Mutating a minibinder against a TetR-type protein

The target, an HTH tetR-type domain-containing protein: MALPTINVRRKPRQSRARITQEALIESFVRLLHEHPAHKITIREITDIAGVGLGTFYEYFSKKQDLIALTIYQHVKNNAETLKSYAQSRYDLSTDLSFTDYLAQIIHFQLEQIQSQQFLWAQSFLLERQISSIETYQKSYAMMIQMWQNILKPFIQDNEQLEQISLNVQRICYGFVSQTLLIEPEFKDWKVLENEILQQLSVISDKGGSLS

The starting binder, 94 residues long: MRRKAEPIGSKGSVVVYQTDDGEIIVVAHNADNIEKRLKILLKELGLDGPVKSATQELIEFNDERYYVTTIEFENGRKIKLAMTESVREKYQRQ

Computed backbone of the complex, before any changes:
């Protein structure tokens, strides 16, 4: 099934630099499916991206900088997708409890991670091998802010919102990252989901008792 | 007035909703595999079939711009597929 398209002139939305960076990221991700990150050369990345080696060095001083941006963009895309889903669930339902809302969002998040399981497993590994503390802190802060935005309609107290958002992220990240670091080809996603939801049930009870 | 809808199926980031008056609205929350996922979902839900026509419009909802494709099937059924401007831009680059 081919979706129809509207013939509308596209306004420029990205700089030429951003387009080039995205091409380099996409090329790296393609290569990562075939080779370990340490065996991928900058030349291989630029060849696939259709740019010169000098163009890489206009944006990055070393391969690890491209890898860090790749991880950050992957986390950012996931956060944006999850916020979009959460907004739709909130907008299209009139009687969704906090417990059911959170459970649906966790289910959706785990399905997203499962659908890109290899890239998530590589991202968790590369985070530990090469990411700077500053890069890690940026991704962490972005995910906490994402959870705050998602949970804000149900949690009016700002201190509780911050605490609950932090703990939701800690529980999800801890369970998923430890699982995929040990078993990159993990299969028992329903079991993992039930375990995460069980831990989150304490948070859901507290959220439900807040006014 | 806000429309009430319940999810009746999903595949990845593609979610199918049915409104209380029976309309089928699909939301693609990112650009990944929209056509493949939609095809699978429609078949699983018994909503697939020959397409008669499709039209697109741009709608503003909650301060966000959405491209909405209305797909009409030969049997007269209509389905709406919604995505934000940013999702559509990524989709068109594929």
């Amino acid at each position: 099934m081919a979706l129809p398209t509207i013939n509308v002139r596209r306004k420029p939305r990205q700089s030429r630099a951003r387009i080039t960076q995205e091409a380099l990221i996409e090329s790296f991700v393609r290569l990562l499916h075939e080779h370990p990150a340490h065996k991928i050369t900058i030349r291989e990345i630029t060849d696939i991206a259709g740019v010169g080696l000098g163009t890489f060095y206009e944006y990055f001083s070393k391969k690890q900088d491209l890898i860090a941006l790749t991880i950050y963009q992957h986390v950012k895309n996931n956060a944006e997708t999850l916020k979009s889903y959460a907004q739709s669930r909130y907008d299209l339902s009139t009687d969704l409890s906090f417990t059911d809302y959170l459970a649906q969002i966790i289910h959706f998040q785990l399905e997203q991670i499962q659908s890109q399981q290899f890239l998530w497993a590589q991202s968790f590994l590369l985070e530990r091998q090469i990411s700077s503390i500053e890069t890690y802190q940026k991704s962490y802060a972005m995910m906490i802010q994402m959870w705050q935005n998602i949970l804000k309609p149900f949690i009016q107290d700002n201190e509780q919102l911050e605490q609950i958002s932090l703990n939701v992220q800690r529980i999800c990240y801890g369970f998923v990252s430890q699982t995929l670091l040990i078993e990159p080809e993990f299969k028992d996603w329903k079991v993992l989901e039930n375990e995460i939801l069980q831990q989150l049930s304490v948070i859901s009870d507290k959220g439900g008792s807040l006014s | 007035m806000r429309r009430k809808a319940e999810p009746i199926g999903s595949k990845g980031s593609v979610v199918v909703y049915q409104t209380d008056d029976g309309e089928i609205i699909v939301v693609a929350h990112n650009a990944d595999n929209i056509e493949k996922r939609l095809k699978i979902l429609l078949k699983e839900l018994g909503l697939d079939g020959p397409v008669k026509s499709a039209t697109q419009e741009l709608i503003e909802f909650n301060d966000e711009r959405y491209y909405v494709t209305t797909i009409e099937f030969e049997n007269g059924r209509k389905i709406k597929l919604a995505m934000t401007e940013s999702v559509r831009e990524k989709y068109q680059r594929q």

At the start, the binder's strands and loops lie against a helical surface of the target that includes T81, S84, Y85, R89, D91, L92 and F108. Other binder residues meet the target's N-terminal loop at M1, L3, P4, I6 and R13. Every structure and effect here comes from comparing computer predictions, and none is measured. Each step makes mutations in the current lead, the best binder so far.

Do R2H, N30D and Y67E improve predicted recognition of the target? No, it worsens, and the starting binder stays. Binder loop position 2 lets go of target D91, and strand position 67 leaves target I6. In another loop, D30 still touches target T81 but lacks the hydrogen bond that asparagine made. Any of these losses could contribute.

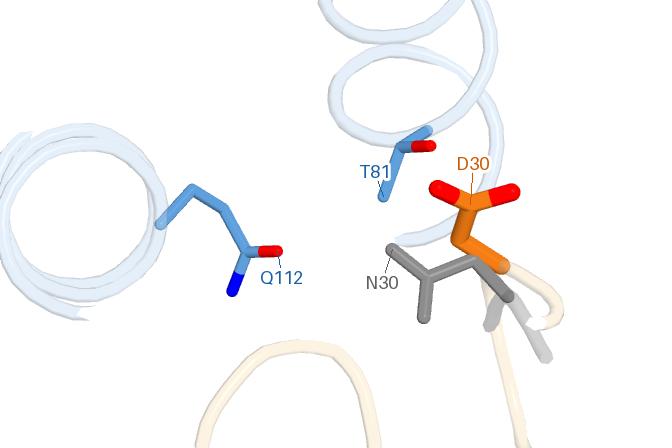
N30D beside target T81 and Q112, with the old side chain gray, the new one orange and target residues blue. In every panel, a dashed line is a polar contact in that particular model; the text follows the consensus of the predictions, so the two can differ.

True or false: Y17N, H29K and E89D make the binder weaker in prediction. True, much weaker, with no reliable placement on the target. In the lead, the binder's strand residue Y17 rests on target R89 and L92, its loop residue H29 hydrogen-bonds to target S84, and its helical E89 pairs with target R13. Removing both rings while shortening the acid may disturb too much at once.

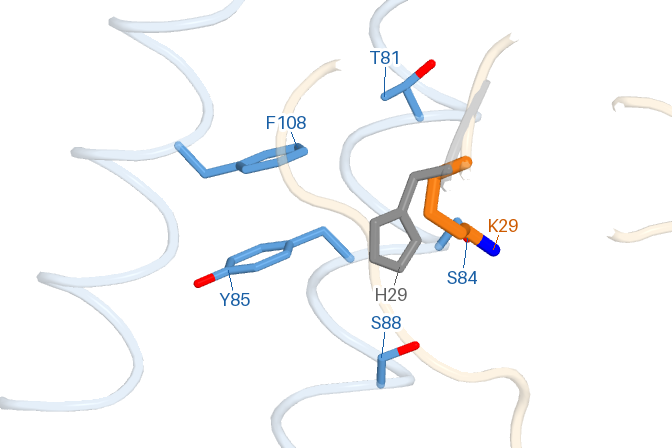
H29K laid onto the earlier design's pose, near target S84, Y85 and F108.

Is the variant with V27F and R88Y predicted to bind more tightly than the current lead? Yes, more tightly, and it becomes the lead. On the binder's third strand, V27 only grazes target S88, whereas the larger F27 reaches the hydrophobic target L92. Binder Y17 also gains a hydrogen bond to target S88, though binder T69 leaves target P4. The binder's helical Y88 makes no lasting contact, so F27 is the likelier contributor.

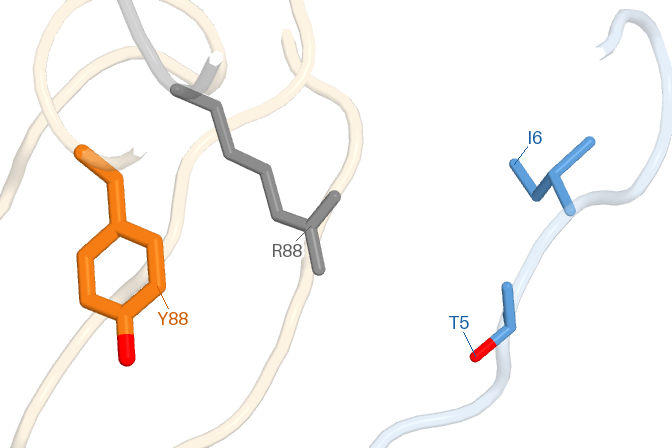
R88Y beside target T5 and I6.

I'm curious: do R3I and Y67W leave the target more firmly bound in the model? Yes, more firmly, and both are carried forward. The contacts do not explain why. Binder loop residue I3 only brushes the region around target L92, much as arginine did, and strand residue W67 has no steady partner.

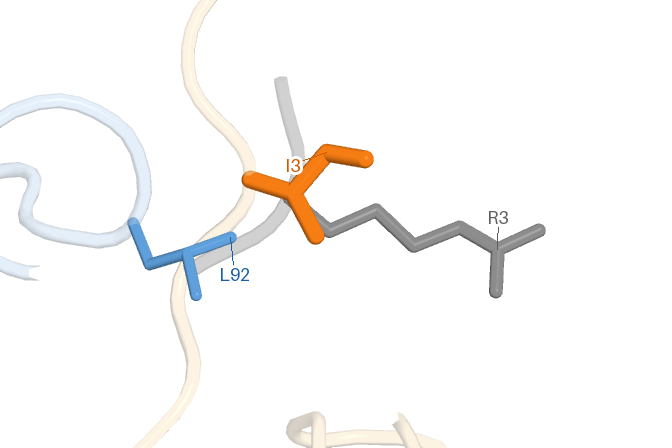
R3I near target L92, with the old binder laid onto the new pose.

Do F27V, F61Y and Q92L confer better predicted recognition? No, it declines, and the lead stands. Returning binder position 27 to valine gives up packing on target S88 and L92, and binder Y17 and H29 lose their hydrogen bonds to that serine. Binder strand position 61 also loosens from target D91. The binder's new helical leucine reaches target V8, apparently too little compensation.

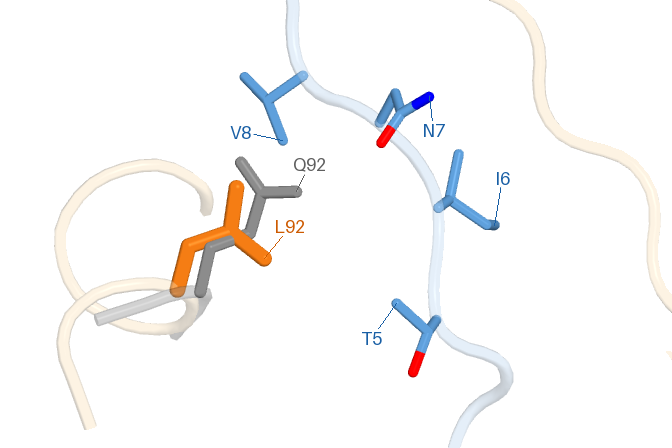
Q92L beside target T5, I6, N7 and V8.

True or false: Y17L and F27G weaken predicted binding. True, greatly, and the model cannot dock this variant with confidence. Both binder rings lie against target L92 in the lead. Leucine cannot make tyrosine's hydrogen bond to target S88, and glycine has no side chain, so the pair probably hollows out this patch.

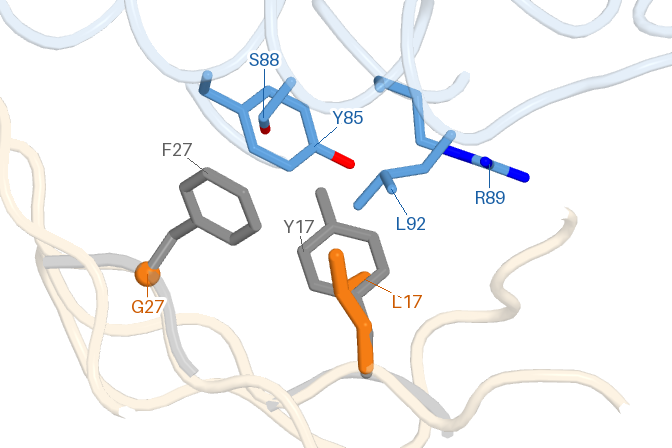
Y17L and F27G laid onto the earlier design's pose, near target Y85, S88, R89 and L92.

Should the variant with H29Y and Q56F bind more tightly, by the model's account? No, about as tightly, so the lead is kept. Binder Y29 keeps a hydrogen bond to target S88, drops the one to S84 and reaches F108, while binder strand residue F56 settles on target I6. However, binder F27 loses its packing and Y17 its hydrogen bond. Gains and losses may cancel.

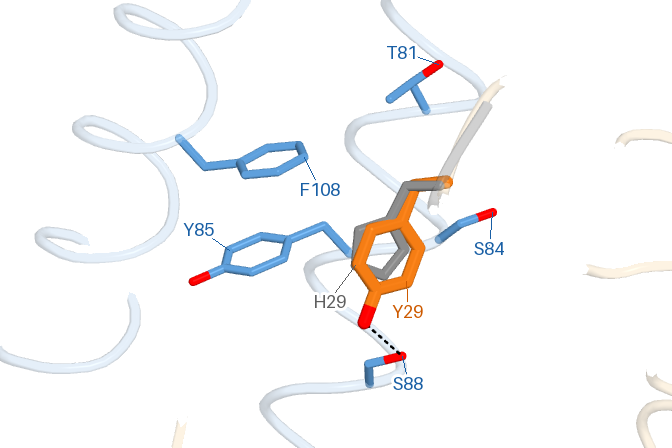
H29Y among target T81, S84, Y85, S88 and F108.

Would A54M and Q92L be expected to hold the target more firmly? No, just about as firmly, and neither is kept. On the binder's fourth strand, methionine extends alanine's contact with target P4 to M1 and L3, and the binder's new leucine lies against target T5. Extra contact with this possibly mobile terminal loop seems to be worth little.

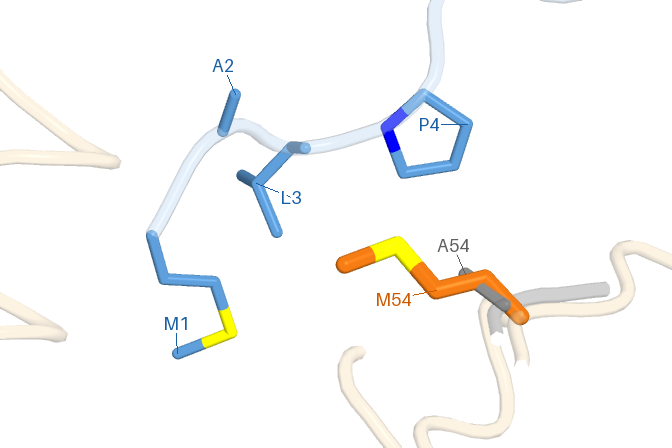
A54M beside target M1, A2, L3 and P4.

Do K4Y and E35H improve computed recognition? No, it worsens, and both are dropped. Binder loop residue Y4 gains packing on target S93, and H35, in the first helix, adds hydrogen bonds to the backbone of target M1 and A2. Yet binder F27 and H29 lose interactions with target S88, and binder R2 leaves target Y90. These may matter more than the new contacts.

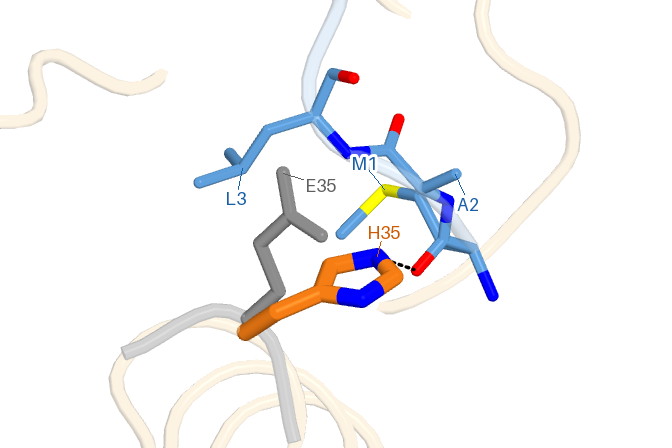
E35H beside target M1, A2 and L3.

True or false: V15I, Y17R and N62F make a weaker binder in the model. True, far weaker, with no trustworthy arrangement of the complex. Binder position 15 grows where it meets target Y85, position 17 puts a charge beside hydrophobic target L92, and loop position 62 can no longer hydrogen-bond to target D91. Y17 is a suspect again, though it never changes alone.

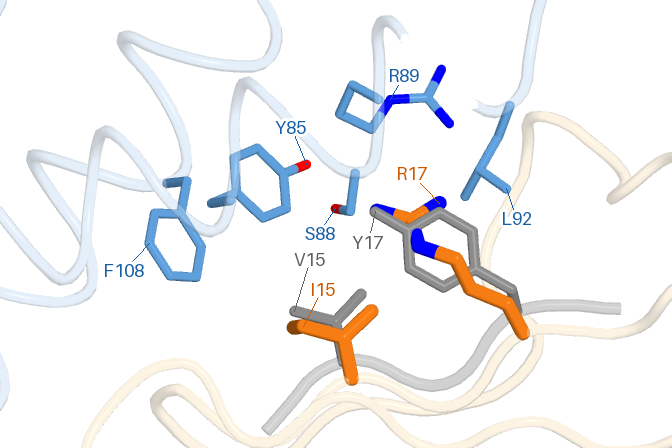
Y17R and V15I with target Y85, S88, R89, L92 and F108.

Is the variant with A5I and Y91K predicted to bind more tightly than the lead? No, much less tightly. On the binder's first strand, A5 packs against target L92 and pairs with it backbone to backbone. Isoleucine loses both interactions, and its backbone bonds to target R89 instead, suggesting that its branched bulk shifts the strand. Binder helix position 91 only skims target L3 either way.

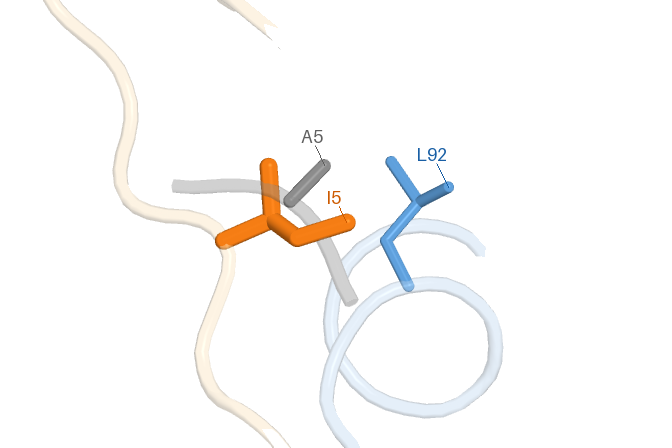
A5I beside target L92.

I wonder whether I3Q, A54E and E89A give a firmer predicted hold. No, a less firm one, so the lead remains. The mutated binder positions change little in their contacts, though E54 now sets a charge against nonpolar target P4. Elsewhere, binder R65 comes close to target R10, and repulsion between them may contribute.

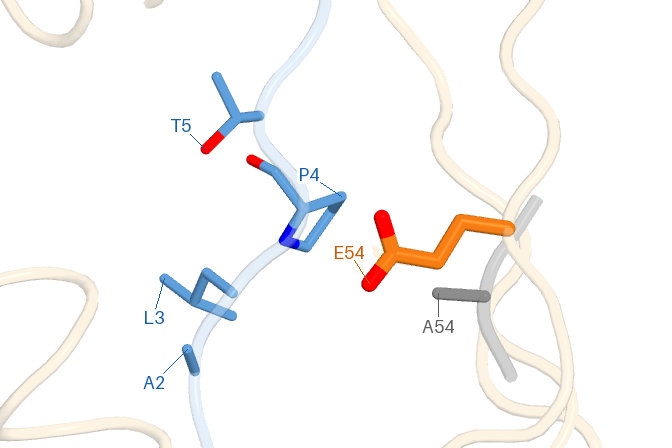
A54E beside target A2, L3, P4 and T5.

Do K4H and A5W improve recognition in the model? No, it worsens sharply. Binder H4 gains a hydrogen bond to target D95, and W5 retains the backbone pairing with target L92. But binder R2 loses target Y90, and binder F27 slips off target S88. As with isoleucine, a large residue at position 5 may displace its neighbours.

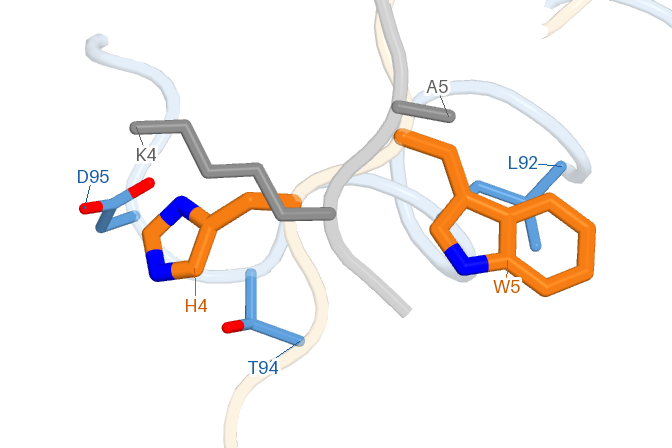
A5W and K4H with target L92, T94 and D95.

True or false: V15I and V51A reduce predicted binding. True, it is weaker, and the lead is unchanged. On the binder's second strand, I15 reaches target F108 as well as Y85, while the shortened loop residue 51 trades target M1 for P4. These contacts do not clearly account for the decline.

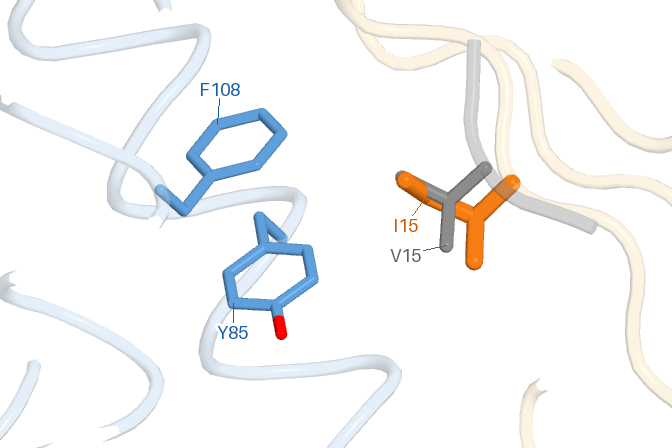
V15I beside target Y85 and F108.

Is the variant with P7Q, S10M and N62R computed to bind more tightly? Yes, more tightly, and it becomes the lead. On the binder's first strand, position 7 trades packing on target R89 for packing and a hydrogen bond with Y85. Serine 10 hardly reaches target E111, but the long methionine lies across H107, F108 and E111, and the backbone of nearby binder G12 bonds to that glutamate. Binder R62 replaces a hydrogen bond to the acidic target D91 with a salt bridge. Together these seem to outweigh contacts lost by binder R2 and F27.

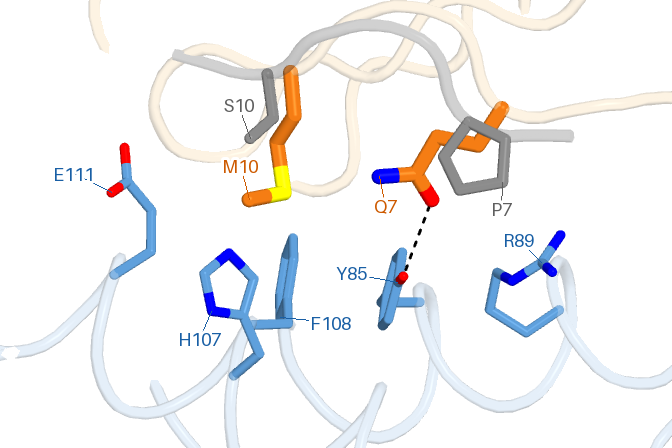
S10M and P7Q with target Y85, R89, H107, F108 and E111.

Might H29R, L42V and Q92M leave the target more firmly bound in prediction? No, far less firmly, and no dependable binding position emerges. In the lead, binder H29 nestles against target S84, Y85 and F108, helical L42 touches target M1, and Q92 is peripheral. Arginine, like lysine earlier, may be too long and charged for the aromatic surroundings of position 29.

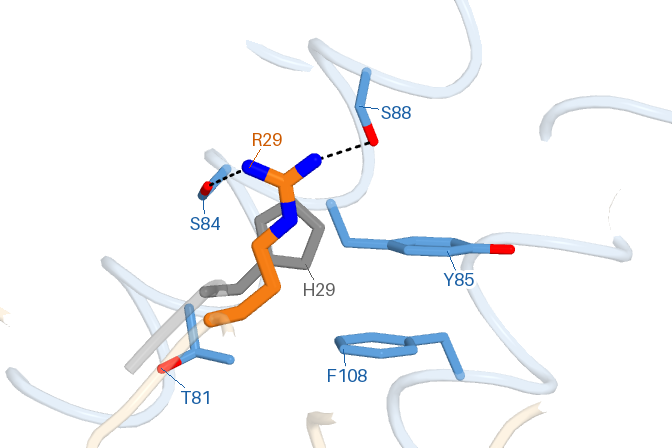
H29R among target T81, S84, Y85, S88 and F108.

Do H29L, R93T and Q94E bring better predicted recognition? No, much worse. Binder L29 keeps histidine's packing but cannot hydrogen-bond to target S84. In the binder's last helix, T93 gives up arginine's salt bridge with target E22, while the final residue stays clear of the target. Either lost polar interaction could matter.

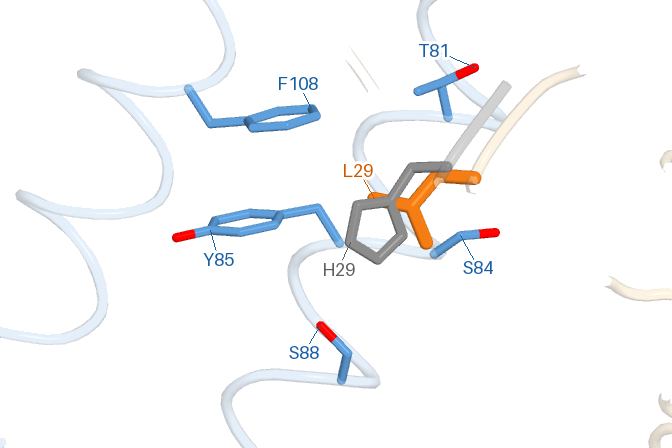
H29L among target T81, S84, Y85, S88 and F108.

True or false: R62H and R93W weaken the modelled binding. False, it barely shifts, and the lead stays. The salt bridges to target D91 and E22 both vanish, but binder H62 still touches D91, W93 rests on target K11, and binder R2 gains hydrogen bonds to the target backbone. The bridges thus seem replaceable, which casts more suspicion on H29L in the previous step.

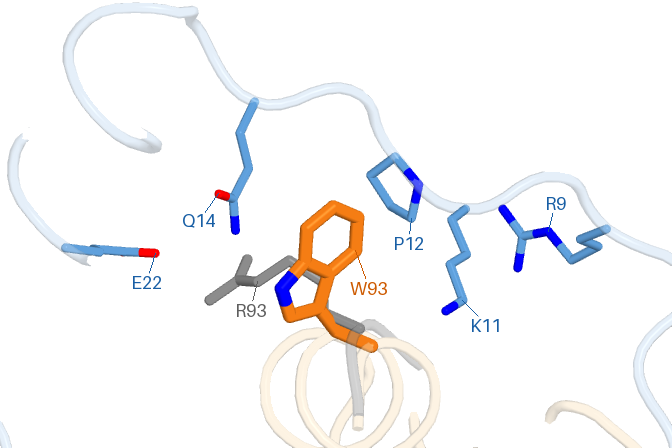
R93W with target R9, K11, P12, Q14 and E22.

The best design carries R3I, P7Q, S10M, V27F, N62R, Y67W and R88Y. It is predicted to bind far better than the start, through a confidently modelled interface.

Its sequence: MRIKAEQIGMKGSVVVYQTDDGEIIVFAHNADNIEKRLKILLKELGLDGPVKSATQELIEFRDERYWVTTIEFENGRKIKLAMTESVYEKYQRQ

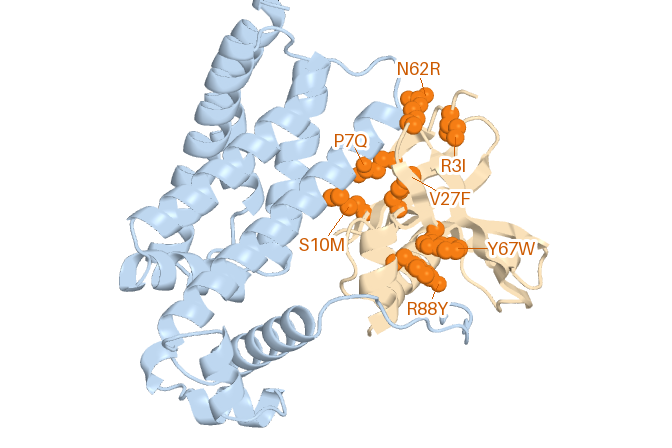
The final complex, with the target pale blue, the binder pale orange and side chains that differ from the start as orange spheres.

What does this target want? Since mutations come in groups, each position's role is an inference. The predictions favor aromatic rings at binder positions 17 and 27 against target L92, with Y17 hydrogen-bonding to target S88, and a small A5 pairing with the backbone of target L92. At binder position 29 they favor a ring that can hydrogen-bond, histidine or possibly tyrosine, beside target S84, Y85 and F108. They also favor polar Q7 and compact V15 at target Y85, a long nonpolar M10 across target H107, F108 and E111, and a polar or positive residue 62 facing target D91.

The predictions disfavor variants that replace binder Y17, shrink F27, enlarge A5, or put lysine, arginine or leucine at position 29. They show little reward for extra contacts with the target's N-terminal loop, especially when the hold around target S88 and L92 loosens.